# Shaping an antibody interface with L antigen family member 3

The starting design is an antibody Fv that sits against a mostly helical surface of L antigen family member 3 from Bdelloidea.

Target: MDFACELNIPLLTTRHAEIVYNTVRIDREPKKNVQRIEKLNNNVLNVRFEAEEAKFIRVAVESYLEKINSILRTIQRFDPNL

Starting design: VH: QVQLQESGPGLVKPSETLSLTCTVSGFSSSFQLFHWVRQAPGKGLEWLGVISKRGSTKYNTPFTSRLTISVDTSKNQFSLKLSSVTAADTAVYYCARENYVGFDHWGQGTLVTVSS VL: EIVLTQSPDFQSVTPKEKVTITCRASQSVGRYLHWYQQKPDQSPKLLIKHAKTLHSGIPSRFSGSGSGTDFTLTINSLEAEDAATYYCQQEDELPITFGQGTKLEIK

The predicted pose of the binder on its target:
Amino acid sequence: MDFACELNIPLLTTRHAEIVYNTVRIDREPKKNVQRIEKLNNNVLNVRFEAEEAKFIRVAVESYLEKINSILRTIQRFDPNL
Amino acid sequence: QVQLQESGPGLVKPSETLSLTCTVSGFSSSFQLFHWVRQAPGKGLEWLGVISKRGSTKYNTPFTSRLTISVDTSKNQFSLKLSSVTAADTAVYYCARENYVGFDHWGQGTLVTVSS
Amino acid sequence: EIVLTQSPDFQSVTPKEKVTITCRASQSVGRYLHWYQQKPDQSPKLLIKHAKTLHSGIPSRFSGSGSGTDFTLTINSLEAEDAATYYCQQEDELPITFGQGTKLEIK
Repeated sequence: MDFACELNIPLLTTRHAEIVYNTVRIDREPKKNVQRIEKLNNNVLNVRFEAEEAKFIRVAVESYLEKINSILRTIQRFDPNL
Repeated sequence: QVQLQESGPGLVKPSETLSLTCTVSGFSSSFQLFHWVRQAPGKGLEWLGVISKRGSTKYNTPFTSRLTISVDTSKNQFSLKLSSVTAADTAVYYCARENYVGFDHWGQGTLVTVSS
Repeated sequence: EIVLTQSPDFQSVTPKEKVTITCRASQSVGRYLHWYQQKPDQSPKLLIKHAKTLHSGIPSRFSGSGSGTDFTLTINSLEAEDAATYYCQQEDELPITFGQGTKLEIK
């Protein structure tokens, strides 16, 4: 794999991090051209993307961050005391 | 695969309470919200309210005095009670799941008719 | 409360033609607008999420565009099975609201 990107995403609480982590893992779409590895440590979500071309990483990262933002807005809107 | 199914009486008398249950089958361990939406015959979709698995609720404003949504997590069931019904409450009632983006799973709907 | 106004209310269309349906919000909803398809006697089905993203399993002839207050659902090369009522829905703030619907029929 010629390209990689690693993100460390601190979330507000351990509970938020658990919800995000479990939700993005369940909603994973199979991608042949990008490998994605997630780990959760307390409130920090670590994710690593690996691909043969940088454009595949850019698309994957953008999609991943959009999912996280949507989950967080849903929590805030419907269950803010989570 | 997540599946939702509404159940309850199809006929309710005016002034009485409409009571429906949504049973969720297929498993998800992630954050989920469950919505109730209704559709009067030949009309559009109207959002009624939402509940989380922890029992947190939000209701659409016209229904705040008449609507109760509840959850029984041991049975994977969510319920709707709408009191003091009139003919205007005749509709197909849907339950739907939200997993963070839109309502991606819907029950088949159940017609409830309010008639004397 | 955010009002969504769809146009047209009804359209009769020929197969293989391009169809455009619009949704206008009474205030900005950013990108938090979804599109649903409802065939006769069926539950709604999610088509487009966040204005532009196809939901899993939806044919590529469906596309969405727009942000803020003006949104468009486009069906390129209409198929017979696309005869349905289409609804937009905002999820930017409570209460959740739907457009009034656009019914498509095939000539």

Numbering runs sequentially along each chain. All structures and binding outcomes here come from computational predictions, not measurements.

Heavy-chain F31, in CDR-H1, rests against target I19, T74, I75 and L82. Heavy-chain Y100, in CDR-H3, lies across target T23, D27, K67, S70 and I71 and hydrogen-bonds to D27. Heavy-chain L33 and V50 join light-chain L94 and I96 around target F78, while light-chain Y32 and D92 hold target R73.

## 1. Heavy-chain S52G with light-chain Y32N/I96V

Would dropping this variant mean missing a better binder? No, it is predicted to bind about the same, so the starting design remains the baseline.

Light-chain N32 gives up the tyrosine's hydrogen bond and packing with target R73, light-chain V96 still meets target F78, and heavy-chain G52 loses a faint contact with target D79. The antibody also settles differently, which may offset the losses.

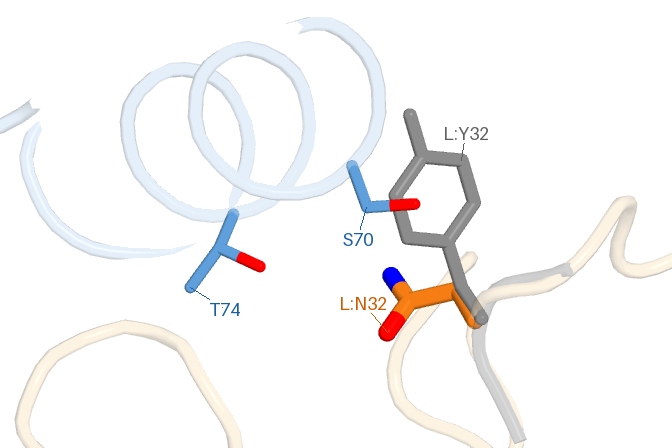
Light-chain Y32N near target S70 and T74, with the old binder overlaid on the new pose, the old side chain gray, the new one orange and target residues blue. These views use one predicted model apiece and draw its polar contacts as dashes; the discussion ignores those that don't recur across predictions.

## 2. Light-chain H55Q

Is binding diminished in the light-chain H55Q variant? No, predicted binding is essentially undiminished, and the baseline stands.

Neither histidine nor glutamine makes lasting contact with the target from this CDR-L2 position, which probably explains the indifference.

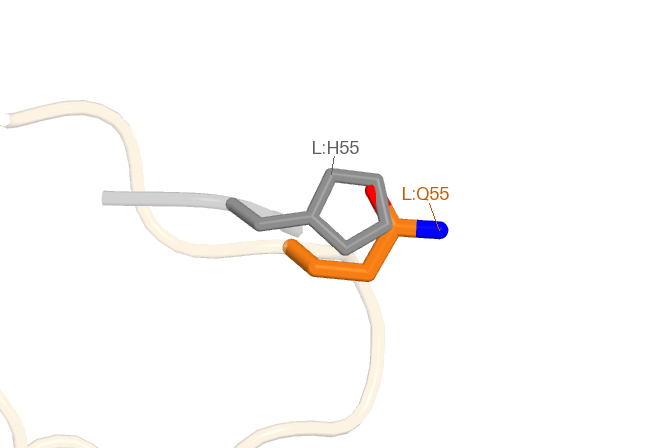
Light-chain H55Q, with no target residue near enough to draw.

## 3. Light-chain R31K

Would one anticipate light-chain R31K to bind less well than the baseline? No, better binding is predicted, and the substitution is carried forward.

In CDR-L1, arginine only grazes target E66, N69 and S70, whereas lysine forms a salt bridge with E66. Both are positive, so the shorter side chain presumably places its charge better. The gain comes despite heavy-chain Y100 losing contact with target K67.

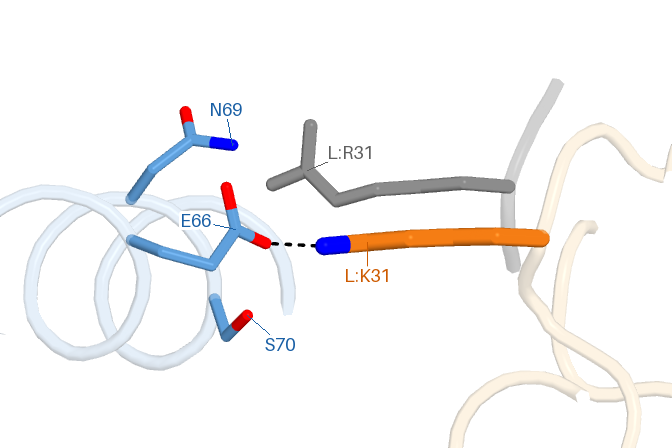
Light-chain R31K beside target E66, N69 and S70.

## 4. Heavy-chain S29T/S52F/Y100T

Is heavy-chain S29T/S52F/Y100T worth pursuing? No, it is predicted to bind worse, and the baseline is kept.

Heavy-chain T100 retains only target I71 from the tyrosine's broad footprint, losing the hydrogen bonds to D27 and T74. Heavy-chain T29 leaves target N22, and heavy-chain F52 trades a hydrogen bond to target D79 for added contact with F78 and L82. Losing the tyrosine ring is a plausible cause, but its effect is not isolated.

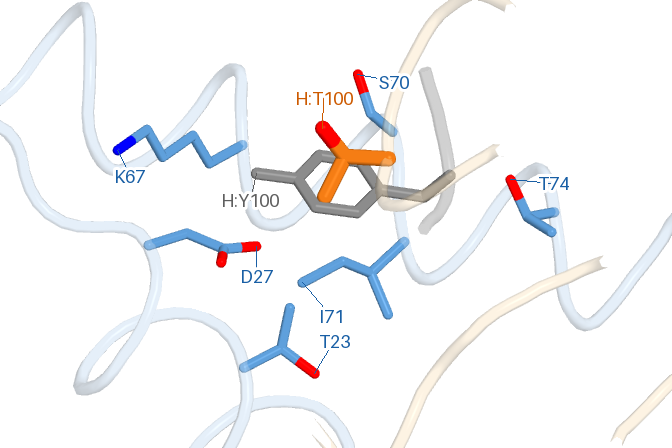
Heavy-chain Y100T among target T23, D27, K67, S70, I71 and T74.

## 5. Light-chain Y32L/D92A/I96V

Is the effect of light-chain Y32L/D92A/I96V on affinity positive, negative or null? The predicted effect is negative, so the variant is set aside.

Light-chain L32 still meets target R73, and light-chain V96 still meets target F78. Light-chain A92, in CDR-L3, makes a backbone hydrogen bond to target R77 but cannot replace the aspartate's salt bridge to R73. That missing charge pair may be the main cost, though the other substitutions could contribute.

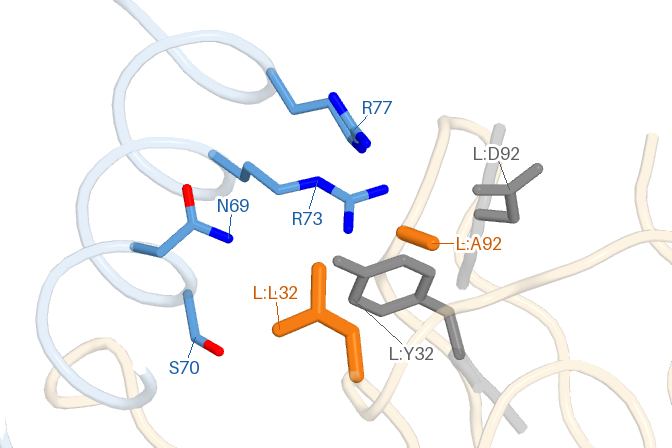
Light-chain Y32L/D92A with target N69, S70, R73 and R77.

## 6. Light-chain L94P

Does light-chain L94P disrupt association with the target? No, association is predicted to improve, and this variant becomes the baseline.

Proline lies against target F78 as leucine does, and heavy-chain K58 now joins it there. Light-chain E91 loses a backbone hydrogen bond to target R77. Because proline restricts backbone motion, it may hold CDR-L3 in a shape that suits the target's ring.

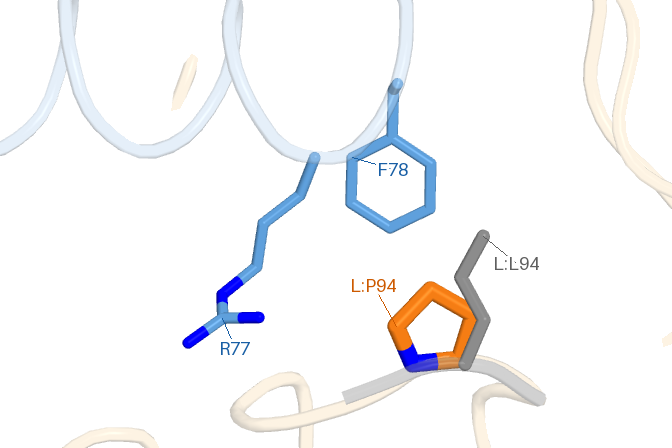
Light-chain L94P next to target R77 and F78.

## 7. Heavy-chain E98M with light-chain E91D/I96V

Would dropping this variant mean missing a better binder? Yes, it is predicted to bind better, and all three substitutions enter the baseline.

Both shortened light-chain residues stay against target F78. Heavy-chain M98, in CDR-H3, brushes target T74 and F78, where glutamate has no stable contact. Light-chain K31 gains a hydrogen bond to target S70 and light-chain P94 reaches target R77, while heavy-chain V50 and S52 loosen from target F78 and D79, respectively. Removing a charge near a hydrophobic patch may help, but no single substitution can take the credit.

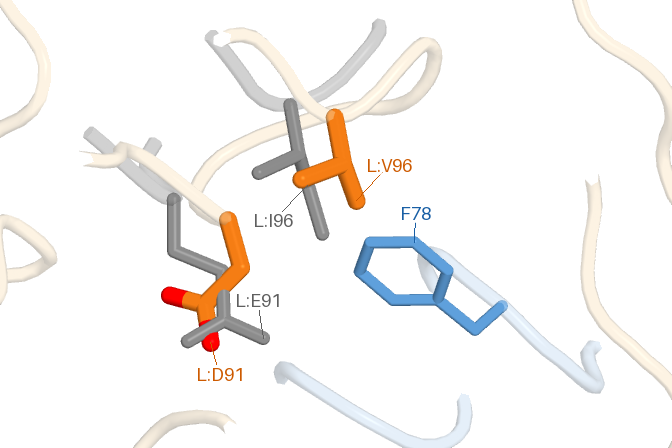
Light-chain E91D/I96V around target F78.

## 8. Light-chain E93D

Is binding diminished in the light-chain E93D variant? No, computed binding is about level, and the baseline does not change.

Glutamate only skims target R77 and F78, while aspartate forms a salt bridge with R77. A new charge pair need not improve an interface, perhaps because both partners must give up interactions with water.

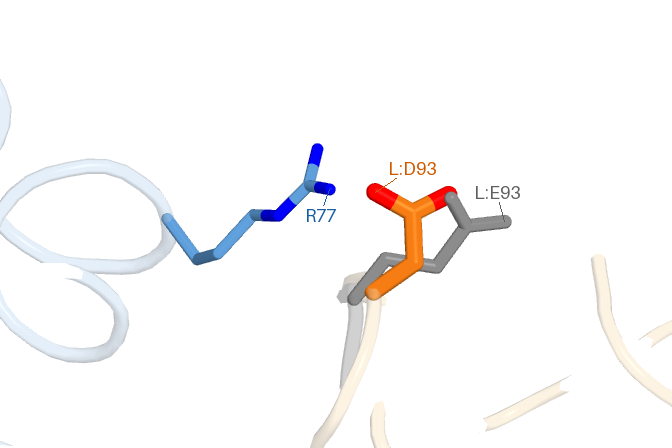
Light-chain E93D beside target R77.

## 9. Heavy-chain S30M

Would one anticipate heavy-chain S30M to bind less well than the baseline? No, comparable binding is predicted, and serine is retained.

Methionine extends this CDR-H1 contact from target T23 to I26 and D27 as well. The cost of ordering a long, flexible side chain may cancel the extra contact.

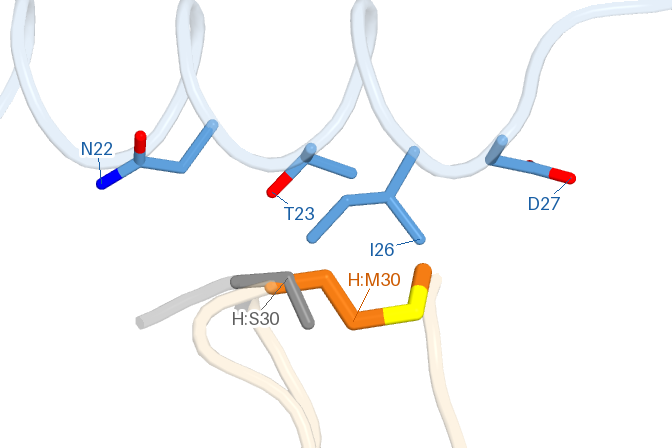
Heavy-chain S30M with target N22, T23, I26 and D27.

## 10. Heavy-chain S52Y

Is heavy-chain S52Y worth pursuing? No, it is predicted to bind far worse and is not adopted.

The CDR-H2 serine lightly touches target D79. Tyrosine leans against that residue and hydrogen-bonds to target R15, so the contacts alone do not explain the decline. One possibility is that this position accommodates bulk poorly.

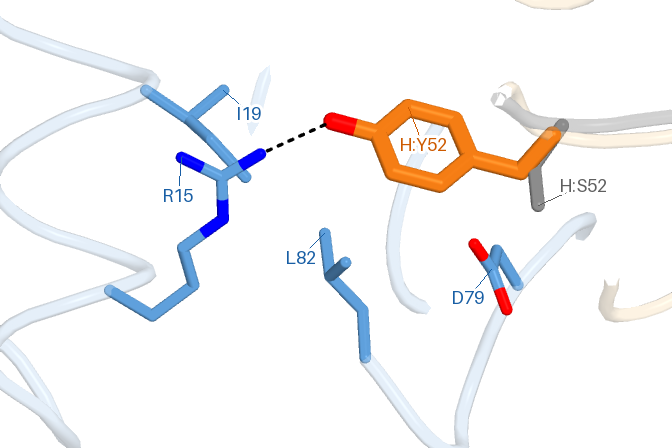
Heavy-chain S52Y among target R15, I19, D79 and L82.

## 11. Heavy-chain M98L with light-chain K31R/D91E

Is this combination's effect on affinity positive, negative or null? The computed effect is negative, and the baseline holds.

Light-chain R31 keeps the hydrogen bond to target S70 but loses the salt bridge to E66. Light-chain E91 eases away from target F78, and heavy-chain L98 grazes only target T74. The result agrees with the preference for lysine in variant 3, although all three substitutions may matter.

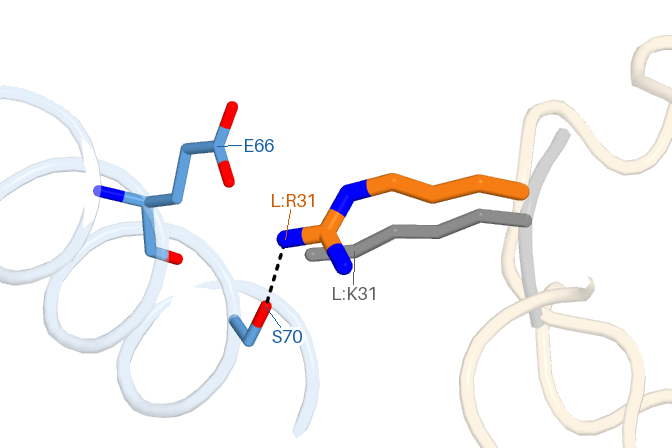
Light-chain K31R near target E66 and S70.

## 12. Heavy-chain F31N

Does heavy-chain F31N disrupt association with the target? Yes, modelled association is much weaker, so phenylalanine stays.

Phenylalanine touches target I19, T74 and I75, with a backbone hydrogen bond to T23. Asparagine keeps only the I19 contact, and neighbouring heavy-chain S29, S30 and L33 lose target N22, T23 and F78, respectively. The ring appears to anchor much of CDR-H1 on this largely hydrophobic patch.

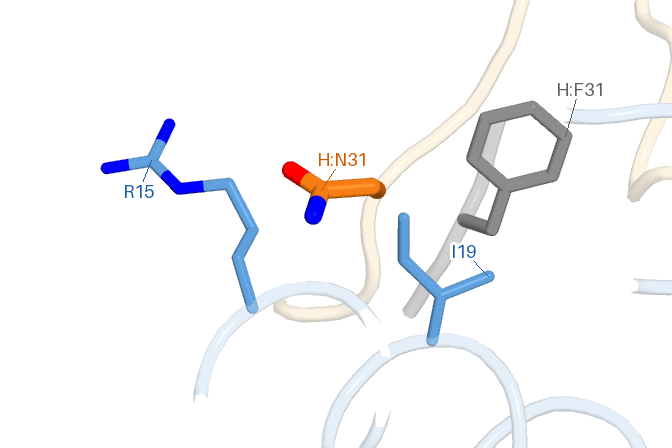
Heavy-chain F31N near target R15 and I19, with the old binder overlaid on the new pose.

## 13. Heavy-chain S52R

Would dropping heavy-chain S52R mean missing a better binder? No, predicted binding declines sharply, and the baseline is kept.

Where serine just reaches target D79, arginine forms a salt bridge with it and hydrogen-bonds to the backbone of F78. However, the antibody repositions, and CDR-H1 loses contacts with target N22 and T23. Together with the tyrosine result, this suggests that a large residue here costs more than its local contacts return.

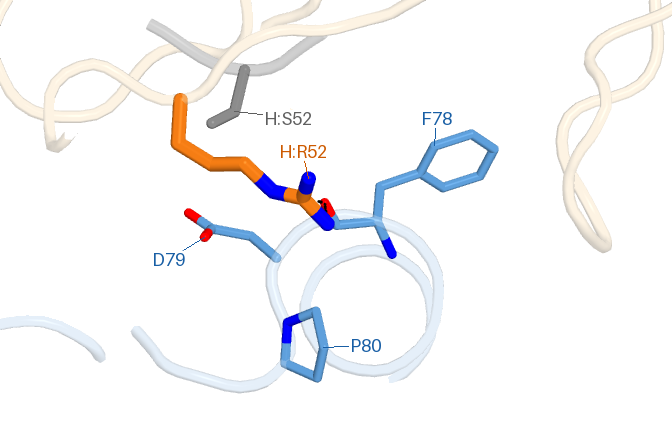
Heavy-chain S52R beside target F78, D79 and P80.

## 14. Heavy-chain F31Y

Is binding diminished in the heavy-chain F31Y variant? No, it is predicted to be about the same, leaving the baseline in place.

Tyrosine preserves the contacts with target I19 and I75 and the backbone hydrogen bond to T23. It loses target T74 but adds a hydrogen bond to D79. The aromatic ring seems to be what counts, with no net benefit from the hydroxyl.

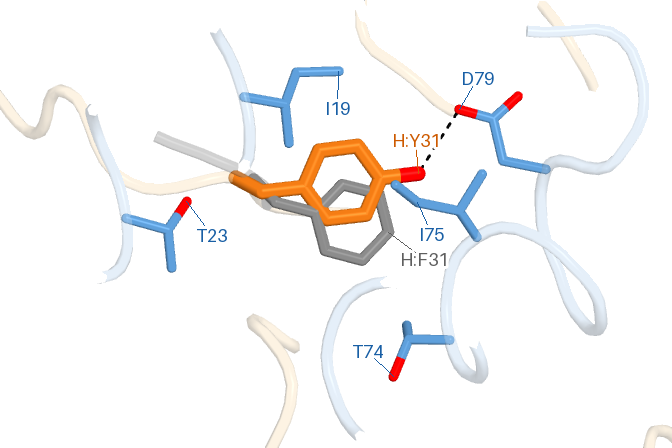
Heavy-chain F31Y with target I19, T23, T74, I75 and D79.

## 15. Light-chain D91M

Would one anticipate light-chain D91M to bind less well than the baseline? No, similar binding is expected, and aspartate remains.

Methionine makes less contact with target F78. Meanwhile, light-chain E93 gains a salt bridge to target R77, and heavy-chain Y100 a backbone hydrogen bond to target T74. These may compensate, and a negative charge at light-chain 91 appears dispensable.

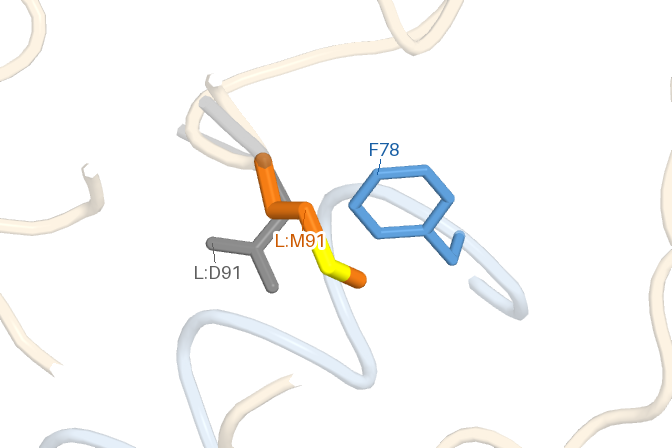
Light-chain D91M next to target F78.

## 16. Light-chain K31E/D91F/P94L

Is light-chain K31E/D91F/P94L worth pursuing? No, its modelled binding is worse, and none of it is carried forward.

Light-chain E31 puts a negative charge beside target E66, replacing a salt bridge with likely repulsion. Light-chain F91 and L94 only skim target F78, and light-chain V96 loses its contact there. The decline fits the earlier single substitutions at light-chain 31 and 94, but cannot be divided among the three changes.

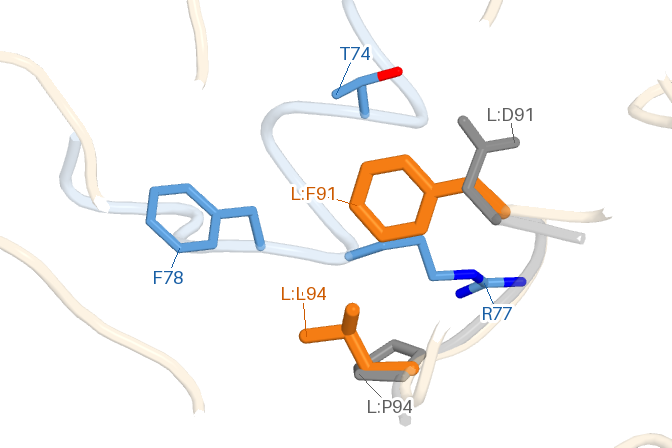
Light-chain D91F/P94L with target T74, R77 and F78.

## 17. Heavy-chain F31S

Is the effect of heavy-chain F31S on affinity positive, negative or null? The predicted effect is strongly negative, and the baseline stands.

Serine makes only glancing contact with target I19 and N22, abandoning the ring's contacts with T74 and I75. Heavy-chain S29 and S30 again lose target N22 and T23. As with asparagine, a small polar side chain seems unable to keep CDR-H1 seated.

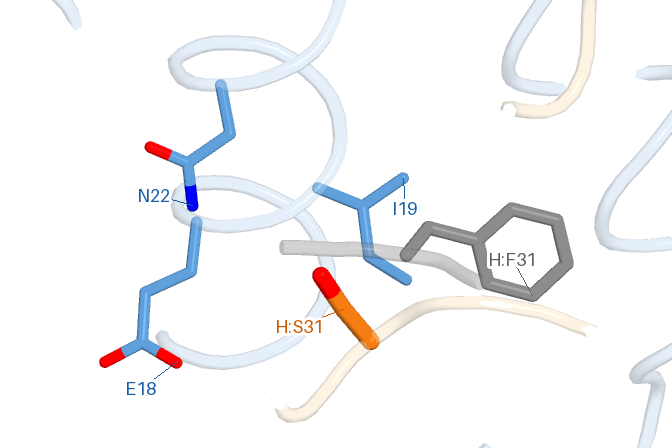
Heavy-chain F31S near target E18, I19 and N22, with the old binder overlaid on the new pose.

## The resulting design and what the target favors

The best design is variant 7, which carries heavy-chain E98M and light-chain R31K/E91D/L94P/I96V. It is predicted to bind far better than the start, and its interface is modelled with confidence.

Final design: VH: QVQLQESGPGLVKPSETLSLTCTVSGFSSSFQLFHWVRQAPGKGLEWLGVISKRGSTKYNTPFTSRLTISVDTSKNQFSLKLSSVTAADTAVYYCARMNYVGFDHWGQGTLVTVSS VL: EIVLTQSPDFQSVTPKEKVTITCRASQSVGKYLHWYQQKPDQSPKLLIKHAKTLHSGIPSRFSGSGSGTDFTLTINSLEAEDAATYYCQQDDEPPVTFGQGTKLEIK

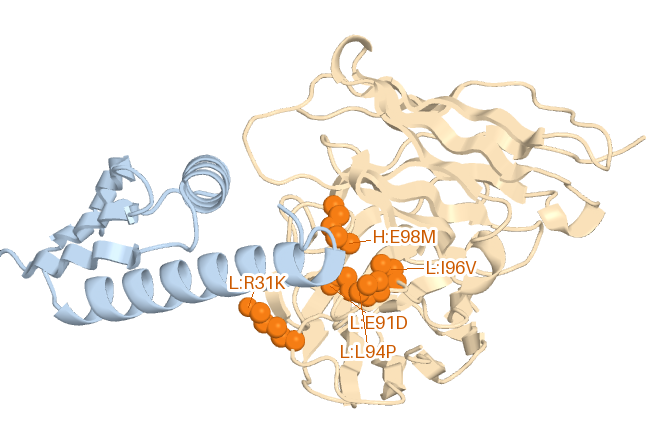
The whole final complex, with the target pale blue, the binder pale orange and side chains that differ from the start as orange spheres.

The predictions favor an aromatic ring at heavy-chain 31 against target I19 and I75, lysine at light-chain 31 opposite target E66, and proline at light-chain 94 beside target F78. Heavy-chain L33 and K58 and light-chain D91 and V96 complete the surroundings of that target ring, though light-chain 91 also tolerates methionine.

They also favor keeping heavy-chain Y100 across target T23, D27 and I71, and acidic light-chain D92 facing target R73. The evidence for these two, as for heavy-chain M98, comes only from combined substitutions.

Heavy-chain 52 is best kept small, since tyrosine and arginine each sharply weaken predicted binding. The predictions likewise argue against small polar residues at heavy-chain 31 and, less directly, a negative charge facing target E66. An added salt bridge or hydrogen bond does not by itself promise better predicted affinity, especially when CDR-H1 loses its hold.